Q: What is the target?

A: It is a RelE/ParE family toxin from a type II toxin-antitoxin system of Sphingomonas, possibly just one domain of the protein.

Q: Here is its sequence: MRLVFSRPAANDLREIDHWIAHDNPSRAATFVRELRSACRDLLAFPKAYPVDPRYLPIEIHRRSHGRYVIFYRIGQDRLTIIGIVHSARDSGTILAPRLA

And here is the starting nanobody: QVQLQESGGGLVQAGGSLRLSCAASGGIGSNYMIGWFRQAPGKEREFVAASSWSGGTTYYADSVRGRFTISRDNAKNTVYLEMNSLKPEDTAVYYCAATNLYLDAEGDWSSKHFWGQGTQVTVSS

Folding the sequences together gives this model.
């Protein structure tokens, strides 16, 4: 199974990096590495984290990492990161256009 | 060549405890993650618990949280599952699983899974 970042999810990581680096560049670098490692670790046991019922019948899994939530889909040969969204934001509004 | 051997299964009364062991051989390295799955008769295999190598982080299914503890001895390449307050619903074949996380030839993260033969746990009323 291969890890894939969707284009919007890759952009989410860049925005998180930029947002944190404004005040703390070294923490931005370490936190983005933590998020990437959390995404990589999903490959080990993809079904360990719950499905978010808001997106059914599309099975979108969610995993928290700090104040961010990683949203992903499990395909036959790919695990796709759909988004990485701050827990204070409305992920339903943010993710809906990515799933159309 | 990764080989996994479970042990410690058996018959136990409800409320009792068991400790499962999973010995890994054949090139388990620091990039491996190890976990436990179970399959009851007529049911799909379900996740129980896992230990992440990279952060020492543990993961539990909701049905076992607070009752089961996963631990890992990296020097011995052995993973343990301490099962307490056992219920008849915990009756299943318990499988050890290992996952190698690696960069493939295209530079993408990929995974490869290895499974043990399983060990029977039976919880009687």

Where is the site?

A: It spans the target's strand residues M1, R2 and L3, helical residues R40, D41, L43 and A44, and loop residues F45, A48 and Y49. Numbering runs sequentially along each chain, without an antibody scheme. All structures and binding effects here are computed, not measured.

Q: What does the replacement T99G do in the nanobody's CDR3?

A: Predicted binding is weaker. T99 rests against target A44 and hydrogen-bonds to its backbone, whereas the variant cannot be placed reliably. Glycine has no side chain to do either job and may also loosen the loop. The starting design remains the baseline.

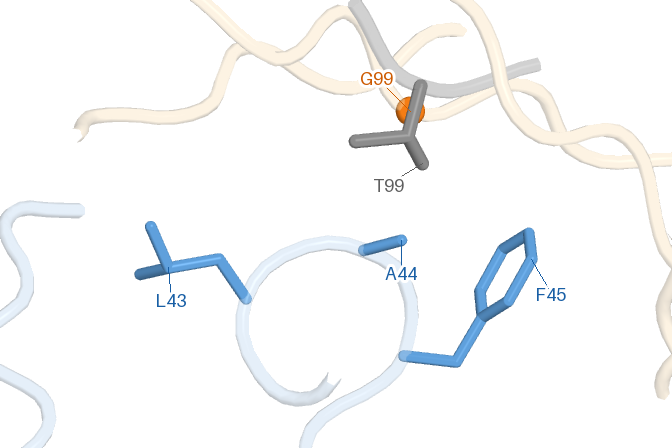
T99G beside target L43, A44 and F45, with the old side chain gray, the new residue orange and the target's residues blue. Throughout, dashed lines are the polar contacts of just the one model drawn; the text follows the consensus of the predictions, so the two can differ.

Q: And E106S, further along CDR3?

A: The modelled interface is essentially unchanged. E106 forms a salt bridge with target R2, while serine makes no lasting contact, so that charge pair seems dispensable. The baseline keeps E106.

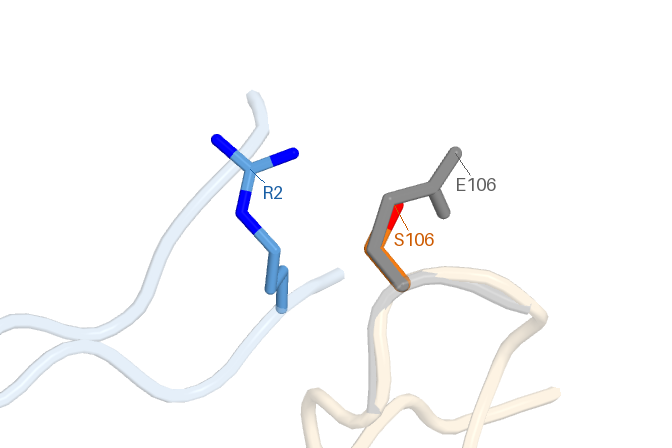
E106S with target R2.

Q: What about S111L in the same loop?

A: The modelled interface deteriorates. S111 pairs backbone to backbone with target M1, lies against L43 and hydrogen-bonds to the L43 backbone. With leucine, no dependable pose emerges, perhaps because it lacks the hydroxyl and needs more room.

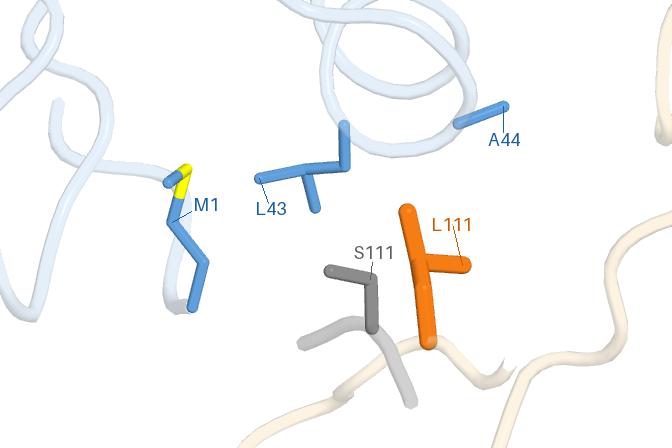
S111L with target M1, L43 and A44.

Q: How does L101M, also in CDR3, fare?

A: It weakens predicted binding. L101 sits against R40, L43 and A44 on the target helix, and the variant's placement is uncertain. Methionine is also hydrophobic, but its flexible, unbranched chain may fit this patch less well.

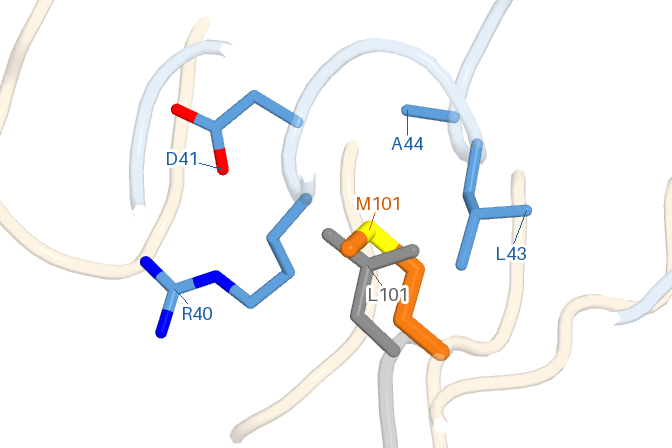
L101M with target R40, D41, L43 and A44.

Q: What happens with W109I in CDR3?

A: Predicted binding is weaker. W109 makes a backbone hydrogen bond with target L3 and lies against L3 and R40. The variant has no trustworthy pose. Isoleucine retains the backbone groups, so the likely loss is the broad ring covering those side chains.

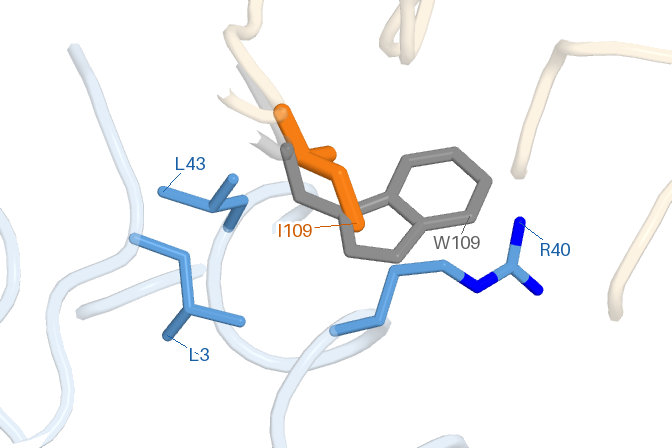
W109I with target L3, R40 and L43.

Q: And L101S?

A: This replacement makes the modelled interface deteriorate. Leucine's contacts with target R40, L43 and A44 give way to an uncertain arrangement. Serine is probably too small and polar to cover their nonpolar surfaces.

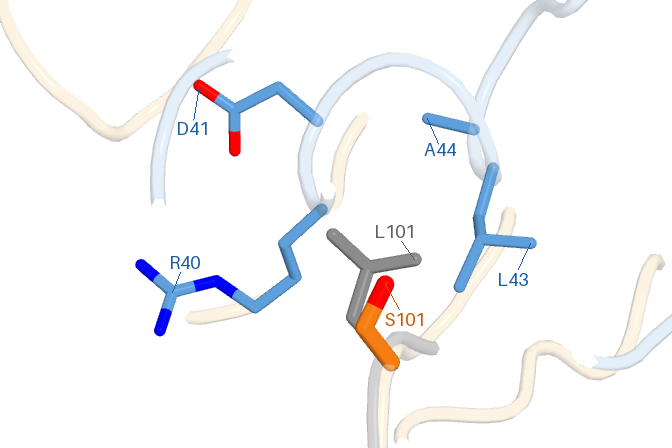
L101S with target R40, D41, L43 and A44.

Q: What does S110G do in CDR3?

A: The variant has weaker predicted binding. S110 only grazes target M1, R2 and L43, so its contacts do not explain why glycine leaves no reliable pose. Extra flexibility might unsettle its neighbors W109 and S111, which both bond to the target strand.

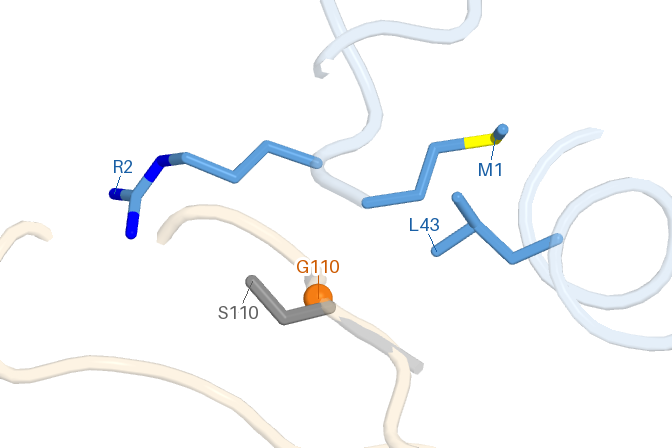
S110G with target M1, R2 and L43.

Q: What about M33F, in CDR1?

A: The modelled interface improves, and this variant becomes the baseline. M33 touches target A44 and F45; phenylalanine keeps both and also reaches D41. Its rigid, flat ring plausibly covers the end of the helix more fully. Elsewhere, binder S111 gains a hydrogen bond to the backbone of target M1.

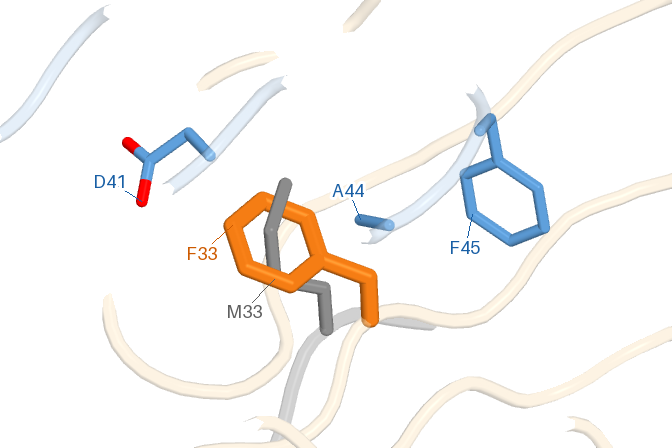
M33F with target D41, A44 and F45.

Q: With F33 in place, what does L101W do?

A: Predicted binding is much weaker. In this baseline, leucine contacts target R40 and L43, while the tryptophan variant cannot be positioned with confidence. Its double ring may be too bulky for the space beside the helix.

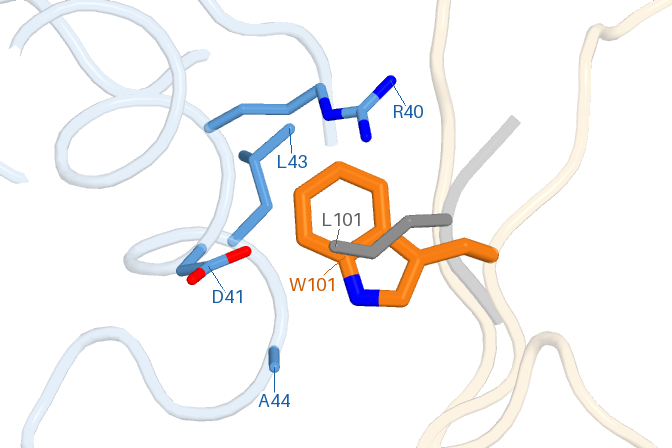
L101W with target R40, D41, L43 and A44.

Q: How does S110E fare?

A: Predicted binding stays about the same. Where serine only brushes the target, glutamate lies against R2 and forms a salt bridge with it. The cost of drawing those charges out of water may cancel the gain. The baseline keeps S110.

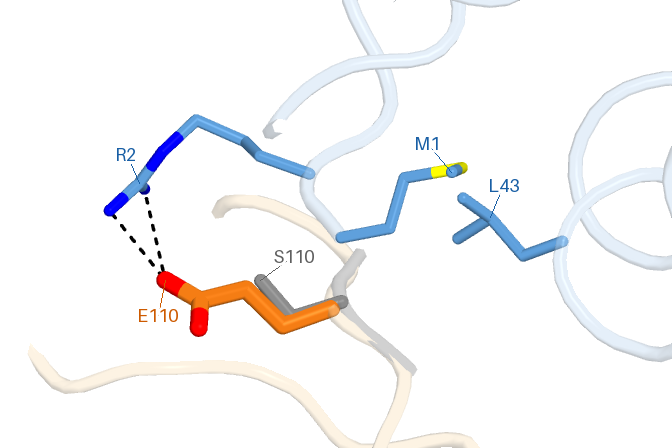
S110E with target M1, R2 and L43.

Q: And S110Y?

A: The modelled interface holds level, and S110 stays. Tyrosine leans on target R2, making fuller contact than serine to no evident benefit. Since serine, glutamate and tyrosine fare alike and glycine does worse, this position may matter more for backbone restraint than for contact.

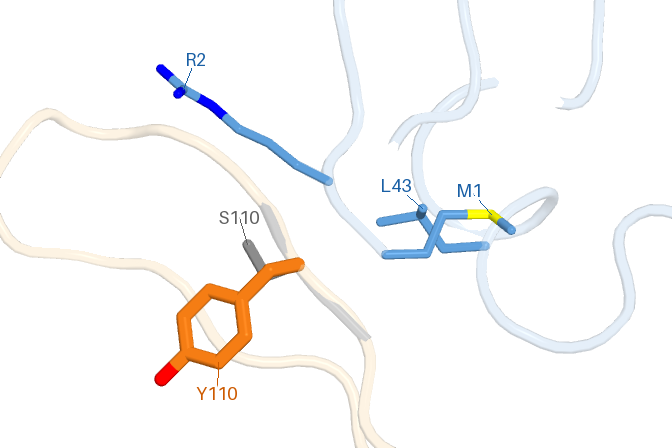
S110Y with target M1, R2 and L43.

Q: What happens with G35K in CDR1?

A: The modelled interface deteriorates sharply. G35 makes only glancing contact with target F45, and the lysine variant has no credible pose. Glycine probably leaves room for the F45 ring, whereas lysine would push a long, charged chain into hydrophobic surroundings.

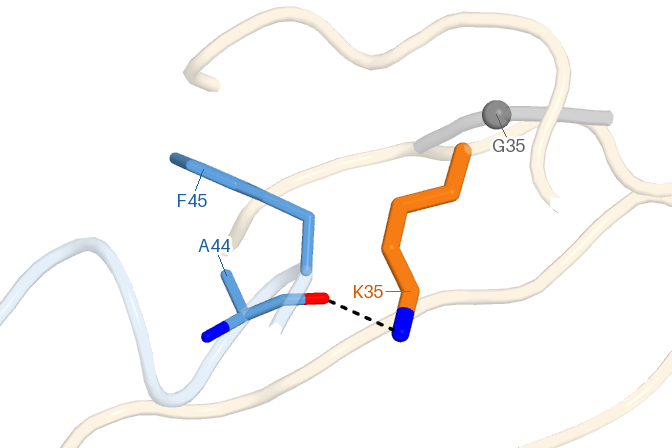
G35K with target A44 and F45.

Q: What about E106V?

A: There is little change in predicted binding. In this baseline E106 has no persistent target contact, and valine makes none either. This agrees with the serine variant in suggesting a tolerant position. E106 is retained.

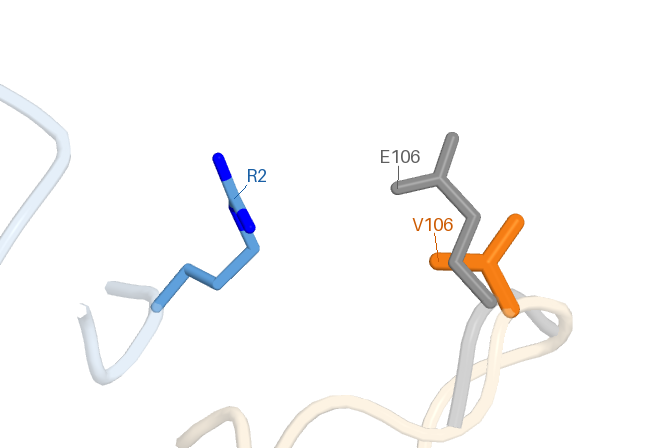
E106V with target R2.

Q: And L101I?

A: Predicted binding is stronger, so the baseline becomes M33F/L101I. Leucine here touches target R40 and L43, and isoleucine adds A44. The two are the same size, but isoleucine branches nearer the backbone, which may suit the helix surface better. Alongside the methionine, serine and tryptophan variants, this suggests that shape matters as well as hydrophobicity.

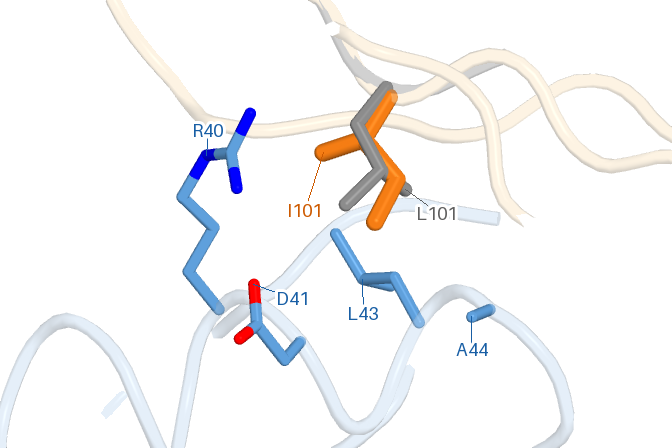
L101I with target R40, D41, L43 and A44.

Q: What does D108V do in CDR3?

A: It improves the modelled interface and joins the baseline. D108 lies against target R2 and, at this stage, forms a salt bridge with it. Valine keeps the contact without the charge pair. The contacts alone do not explain the gain, though valine may suit arginine's hydrocarbon stem or favor an extended backbone beside binder W109.

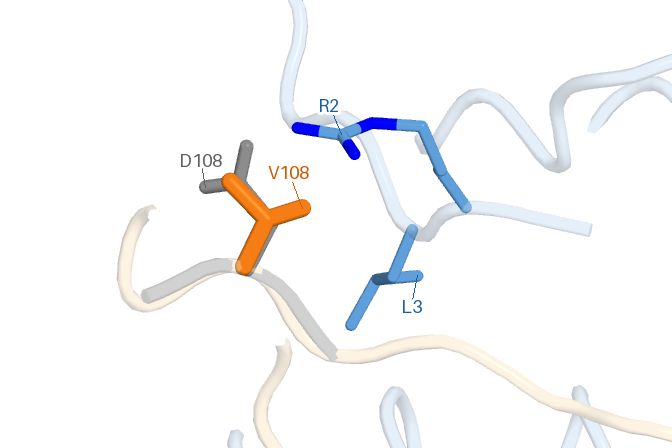
D108V with target R2 and L3.

Q: How does I101L fare on that baseline?

A: Restoring leucine weakens predicted binding, so I101 stays. Contacts with target R40 and L43 persist, but the one with A44 disappears. Meanwhile, target F45 gains contact with binder F47 and loses it with binder A97. The preference for isoleucine thus holds with either aspartate or valine at 108.

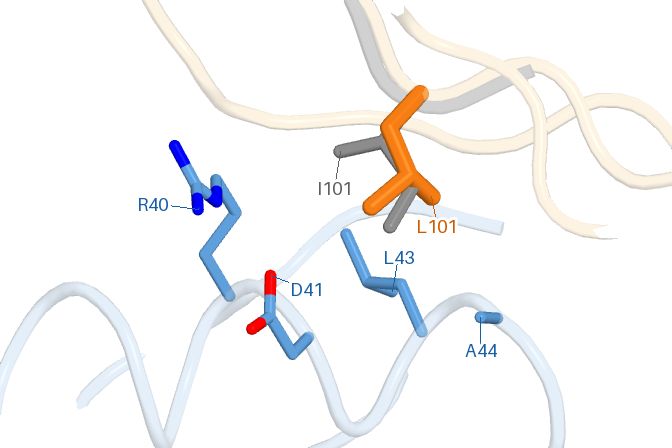
I101L with target R40, D41, L43 and A44.

Q: Which design comes out best overall?

A: M33F/L101I/D108V does. Its predicted binding is much stronger than that of the starting design, although confidence in the modelled interface is moderate.

Its sequence is: QVQLQESGGGLVQAGGSLRLSCAASGGIGSNYFIGWFRQAPGKEREFVAASSWSGGTTYYADSVRGRFTISRDNAKNTVYLEMNSLKPEDTAVYYCAATNIYLDAEGVWSSKHFWGQGTQVTVSS

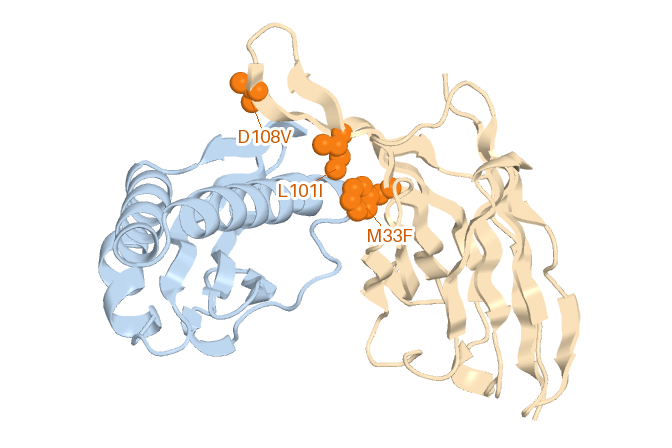
The whole final complex, with the target pale blue, the binder pale orange and the side chains of M33F/L101I/D108V as orange spheres.

Q: What does this target want from a binder?

A: Over the target helix, the predictions favor well-fitted hydrophobic side chains: phenylalanine at binder position 33 against D41 and A44, and isoleucine at 101 against R40, L43 and A44. They also favor threonine at 99, hydrogen-bonded to the A44 backbone.

Along the target strand, binder W109 and S111 make backbone hydrogen bonds to L3 and M1, with a large aromatic preferred at 109 and a small polar residue at 111. Valine is favored over aspartate at 108, beside target R2. Binder D104 and E106 form salt bridges with R2 in the final model, but charge pairs from 106, 108 or 110 bring no clear advantage, and D104 is untested.

At the target loop, binder F37, A50 and A97 surround F45, while binder F47 meets A48 and Y59 meets Y49, though no variant probes these positions.

The predictions argue against lysine at 35, where F45 seems to need space, and against glycine at 99 or 110, isoleucine at 109 and leucine at 111. At 101, they disfavor small polar serine, flexible methionine and, above all, bulky tryptophan.